User: The target is a HicB family antitoxin from a Bacteroidota type II toxin-antitoxin system, possibly just one domain.

Target: MAKNTLQKESNSISLNVQVALFQEDGIWVAYCPALEVSSYGDDEHDAKNAFEEAIGIFLSETERKGTLEKYLLKLGWQLQQKPKPMYNQPHRSLQQNRRLLKKSPRIYNERIAIPVA

Starting nanobody: DVQLQASGGGSVQAGGSLRLSCVASQNISRFPLMGWYRQVPGSQRERVALIAHRRTKYAGSVEGRFTISRDNAKNSIYLQMNNLKPEDSAVYYCRALSLGSYWGQGTQVTVSS

Here is the predicted structure of the unmutated complex.
Amino acid sequence: MAKNTLQKESNSISLNVQVALFQEDGIWVAYCPALEVSSYGDDEHDAKNAFEEAIGIFLSETERKGTLEKYLLKLGWQLQQKPKPMYNQPHRSLQQNRRLLKKSPRIYNERIAIPVA
Amino acid sequence: DVQLQASGGGSVQAGGSLRLSCVASQNISRFPLMGWYRQVPGSQRERVALIAHRRTKYAGSVEGRFTISRDNAKNSIYLQMNNLKPEDSAVYYCRALSLGSYWGQGTQVTVSS
């Protein structure tokens, strides 16, 4: 099952999110509703690469500023304490986004782990 | 649905500057891609500038002179247009490419030589 999850560990952040990939106006768009992060490219590969860069910068900047958890909660992510702390986003799934699904997007899971000091 | 209202057009001499604004009726952070387009009578709308979360793109004819930006707190995107030329005269439209394709009302820009 595709899930939107984020887990902070002692020296890393692990993120798994669903991403919609679709064309608009001759441009490939990669969009993550769970985080409201997007990018674009000239083809599918470029768009995926640009999105990965955007999400990496998002994670590193919000962690450095100490704003990541506040941002997640603002977007409706929920902290599940057990068996270990994990944030999840049950309300912004791609399957529930009827307007986006009308774009006939390709859907993939983006998995990113970044180091934190 | 989102409503987009563009403003800031007007008349200016060549070499001048204008700043266009586009305010949205909803939180613009939810739009994967937003942009500015322009149209002269009898032609198709042409893409001028795009902005995603962090990435921007410009038409070659405006690169270095135009700057797109977004301010999520004000639900707005902007187009700063510097060193304007007569060929920049057009009706300018903002667009949101999110969950549908939404267009604002146009704002006229007229650059006299």

How does the nanobody sit?

Reply: All structures and binding effects here are computed predictions rather than laboratory measurements. Numbering runs sequentially along each chain, without an antibody scheme.

The binder's CDR2 lies along the target strand around S38 and Y40, with binder R54, R55 and K57 forming salt bridges to target E61, D46 and D42. In CDR1, P32 rests on target Y31, and L33 on target I27 and Y40. CDR3 reaches target E24, D25, R99 and L100. This design is our initial reference.

User: What does L33F+A52G+L99F do to the binder?

Reply: The modelled interaction gets weaker, and the reference stays. Binder L33, A52 and L99 originally touch target I27/Y40, S39 and R99/L100, respectively. The variant cannot be placed reliably, so no contacts explain the result.

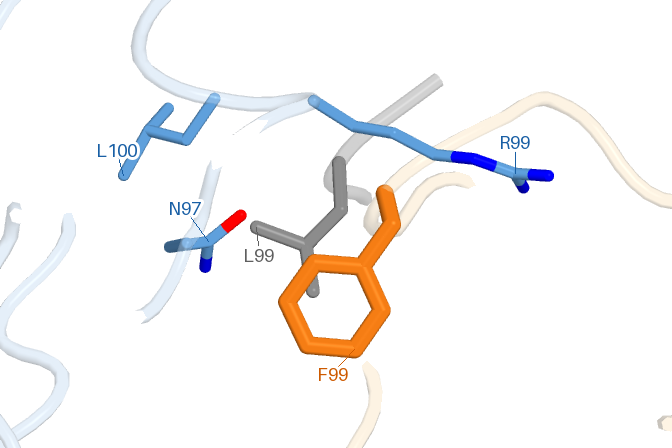
L99F beside target N97, R99 and L100, with the old side chain gray, the new one orange and target residues blue. Dashes in these pictures mark polar contacts in a single prediction; the text follows the consensus of the predictions, so the two can differ.

User: What about P32F+R54Y+L99F?

Reply: The modelled interface improves, making this the reference. Binder F32 extends beyond target Y31 to F22 and V29. Binder Y54 trades the salt bridge with target E61 for packing across A54, I57 and F58. Binder F99 still meets target R99 and L100, adding a backbone hydrogen bond with K103. Fuller coverage of nonpolar surface probably helps, though the three substitutions share the credit.

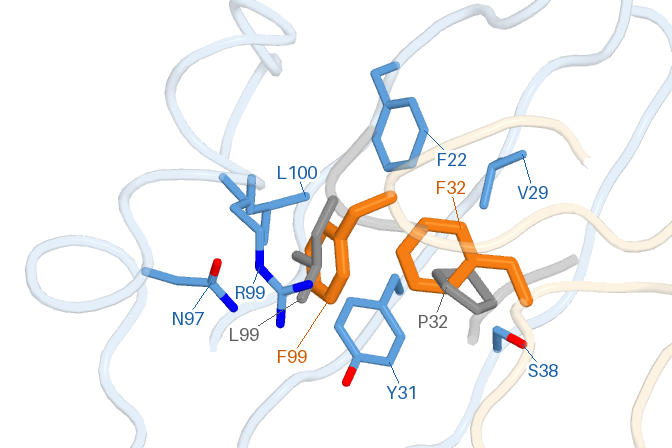
P32F and L99F near target F22, V29, Y31, R99 and L100.

User: And F31Y+L33I+F99L?

Reply: The modelled interaction weakens, so none is kept. Binder Y31 gains contacts with target V37, F58 and E61, binder I33 moves from target I27 toward V29, and binder L99 loses the bond to target K103. The whole pose shifts, pulling binder F32 off target F22, V29 and Y31, which may outweigh the gains.

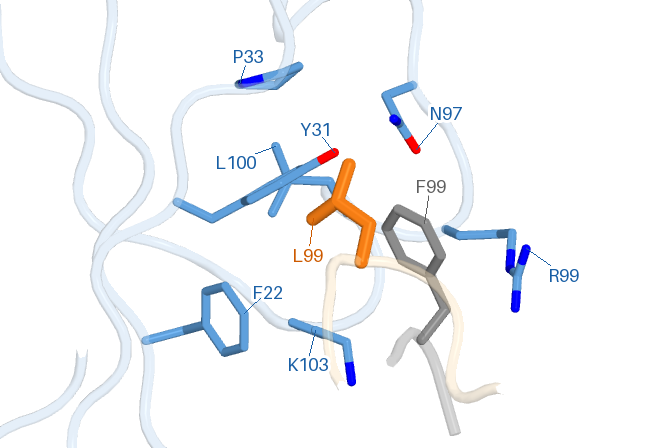
F99L among target F22, Y31, L100 and K103.

User: How does Y54V+R55H fare?

Reply: The modelled interface deteriorates, leaving the reference in place. The smaller binder V54 no longer reaches target F58. Binder H55 hydrogen-bonds to target S39 and E53, but gives up arginine's D46 salt bridge and Y40 contacts. Either loss could matter.

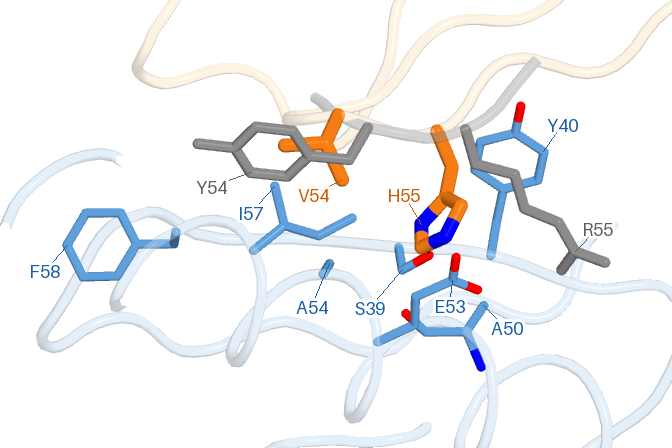
Y54V and R55H near target Y40, E53, I57 and F58.

User: What happens with H53Y+Y54F+L97R?

Reply: The modelled interaction is weaker, and the variant is dropped. Binder Y53 packs against target V37 and F58, while binder F54 exchanges F58 for E53. Binder R97 adds salt bridges to target E24 and D25 but sits near the positive K103. That repulsion, or binder L50 losing target Y40, might offset the additions.

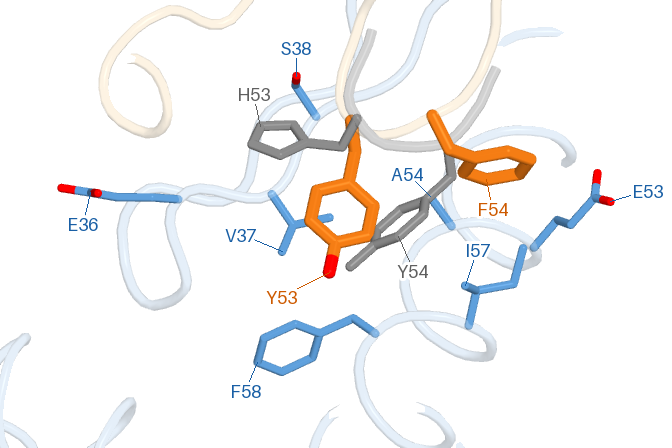
H53Y and Y54F near target V37, E53, I57 and F58.

User: And T56I alone?

Reply: It strengthens the modelled interaction and joins the reference. Both threonine and isoleucine only graze target Y40, so direct contact does not explain it. Elsewhere, binder L97 gains target I27 and binder F99 gains target F22, suggesting an indirect effect on how the loops settle.

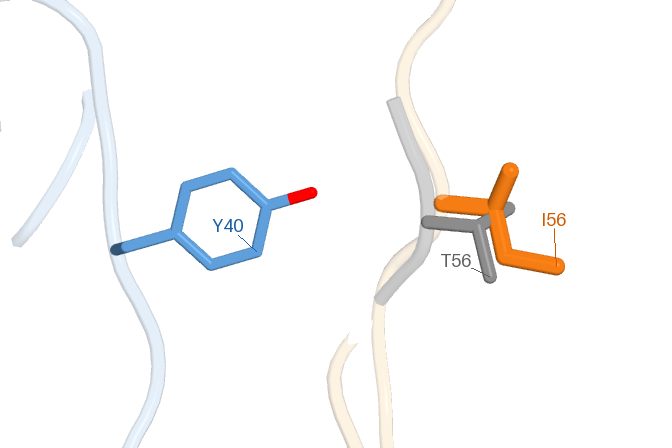
T56I beside target Y40.

User: What does L33F do by itself?

Reply: The modelled interface is essentially unchanged, so L33 stays. Both side chains pack against target I27 and Y40, and contacts elsewhere come and go. Leucine apparently covers this patch well enough.

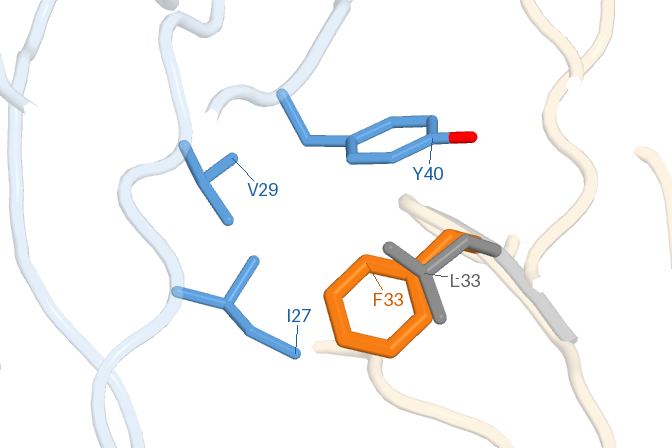
L33F near target I27, V29 and Y40.

User: How about L50F+G100N?

Reply: The modelled interaction holds about level, and the reference stands. Binder F50 adds target I27 to its Y40 contact. Binder N100 loses glycine's backbone hydrogen bond with target E24 and only brushes R99. Gain and loss may cancel.

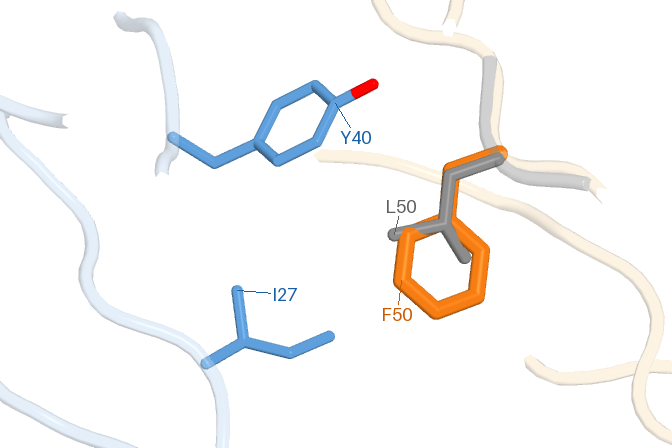
L50F next to target I27 and Y40.

User: And A52G+G100D?

Reply: The modelled interface improves, and both are carried forward. Binder D100 replaces the bond to target E24 with a salt bridge to R99, which neutral asparagine could not form. Binder G52 largely lets go of target Y40, while binder L50 gains a backbone hydrogen bond there and packing on I27. Charge pairing and closer seating are both plausible, but neither substitution is tested alone.

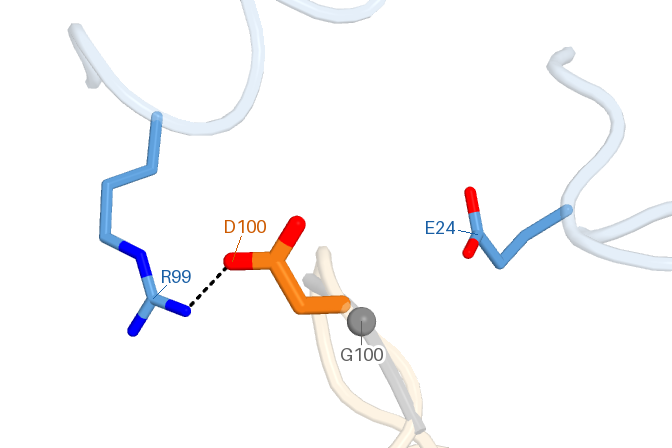
G100D near target E24 and R99.

User: What comes of F32W?

Reply: The modelled interaction stays much the same, so F32 remains. Tryptophan touches the same target residues, F22, V29, Y31 and S38, so its larger ring finds no new partner.

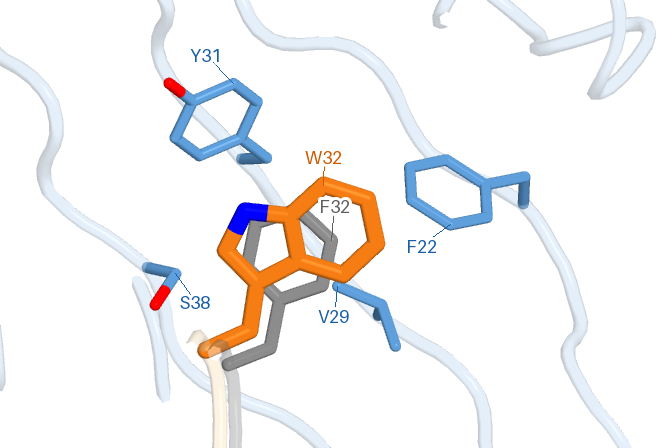
F32W against target F22, V29, Y31 and S38.

User: What about I51Y+R95L+Y102Q?

Reply: There is little change in the modelled interface, and the reference is retained. Binder position 51 stays marginal to target Y40. Binder L95 loses the salt bridge with target D25, and binder Q102 the hydrogen bond with target R99. Those links may be dispensable, or offset by a new salt bridge from binder D100 to target K103.

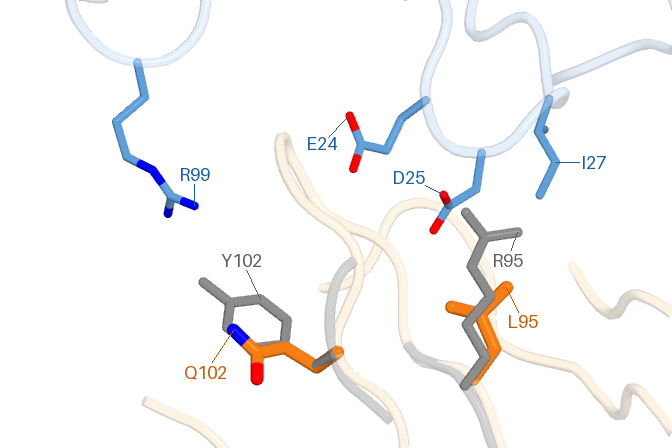
R95L and Y102Q near target E24, D25, I27 and R99.

User: And I51V+F99H?

Reply: The modelled interaction gets weaker, so neither is adopted. Binder V51, like isoleucine, hardly meets target Y40. Binder H99 keeps target R99, L100 and K103 but loses Y31 and N97. The smaller, more polar ring may suit this patch less, although position 51 could contribute.

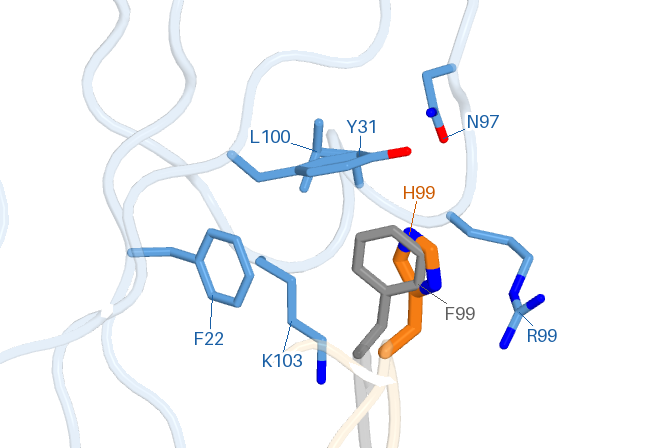
F99H among target Y31, N97, R99 and L100.

User: How does R55Y+S101D compare?

Reply: The modelled interface deteriorates sharply, and the reference stays. No dependable pose emerges, so any explanation is tentative. Tyrosine cannot reproduce binder R55's salt bridge with target D46, and aspartate puts negative charge where binder S101 skirts the acidic target residues E24 and D25.

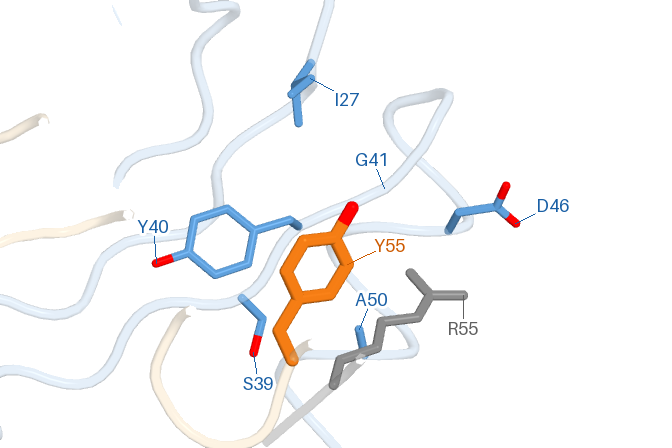
R55Y near target Y40, D46 and A50.

User: What does L50V+Y54F do?

Reply: It weakens the modelled interaction and is set aside. The shorter binder V50 keeps target Y40 but loses I27. Binder F54 retains target A54 and I57 and picks up F58, so the contacts do not show why removing the hydroxyl would hurt. Y54F appears in two weaker variants, but never alone.

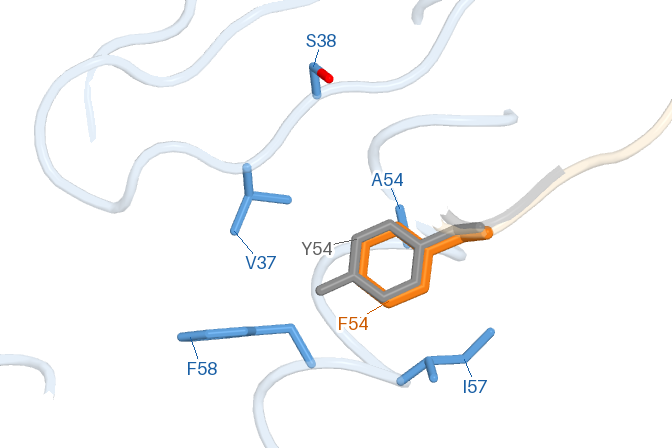
Y54F beside target A54, I57 and F58.

User: And H53S+R55F?

Reply: The modelled interaction becomes far weaker, so the reference holds. Binder S53 loses only a faint contact with target S38. Binder F55 still packs on target Y40 but loses the hydrogen bonds there, the A50 contact and the D46 salt bridge. Every variant replacing R55 fares worse, which suggests it is an anchor, though each carries another substitution.

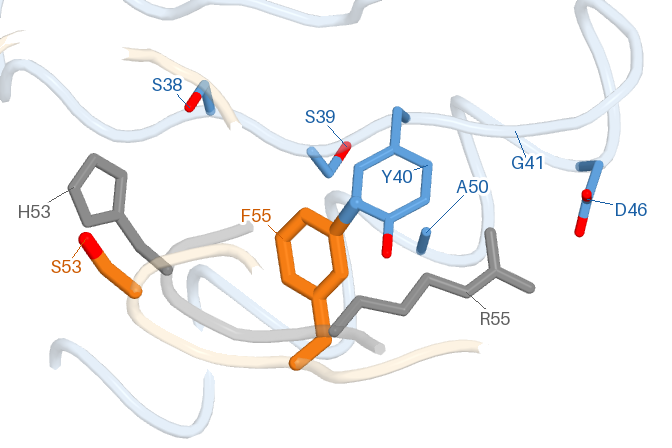
H53S and R55F near target S38, Y40, D46 and A50.

User: What about F99W?

Reply: The modelled interface is about as good as before, and F99 stays. Tryptophan adds packing on target F22 and K103 but leaves N97, while binder D100 and Y102 lose their links to target R99. The extra bulk seems to trade some contacts for others.

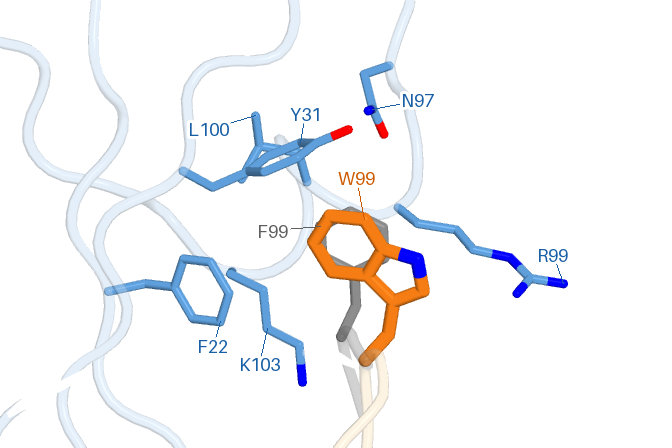
F99W among target F22, Y31, R99, L100 and K103.

User: Which design comes out best overall?

Reply: The one carrying P32F+A52G+R54Y+T56I+L99F+G100D. Its modelled interaction is far stronger than the starting design's, and its interface is predicted with confidence.

Final nanobody: DVQLQASGGGSVQAGGSLRLSCVASQNISRFFLMGWYRQVPGSQRERVALIGHYRIKYAGSVEGRFTISRDNAKNSIYLQMNNLKPEDSAVYYCRALSFDSYWGQGTQVTVSS

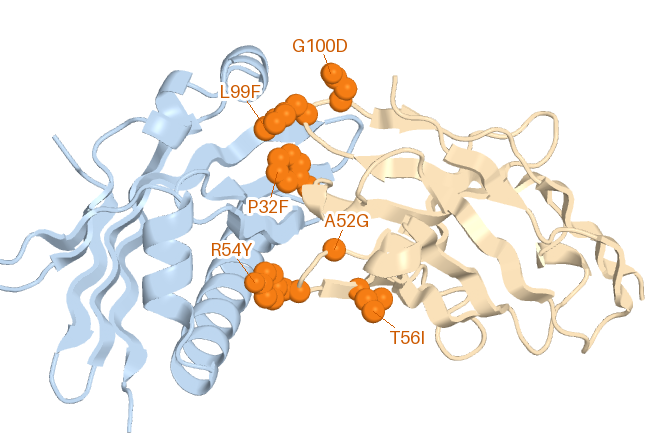
The whole final complex, with the target pale blue, the binder pale orange and side chains that differ from the start as orange spheres.

User: So what does this target want from a binder?

Reply: The predictions favor aromatic side chains at three binder positions: F32 against target F22, V29 and Y31, Y54 against target A54 and I57, and F99 between target Y31 and L100. Leucines at binder 33 and 50 suffice to cover target I27 and Y40.

They also favor matched charges, above all binder R55, which grips target Y40 and pairs with D46. Binder K57 pairs with target D42, and binder D100, introduced with G52, pairs with target R99. Isoleucine at binder 56 helps, apparently indirectly.

Larger rings at binder 32, 33 or 99 bring no predicted gain. The changes to avoid, judging from combined substitutions, are replacing R55, shrinking the side chains at binder 50, 54 or 99, and shifting F32 off its nonpolar patch.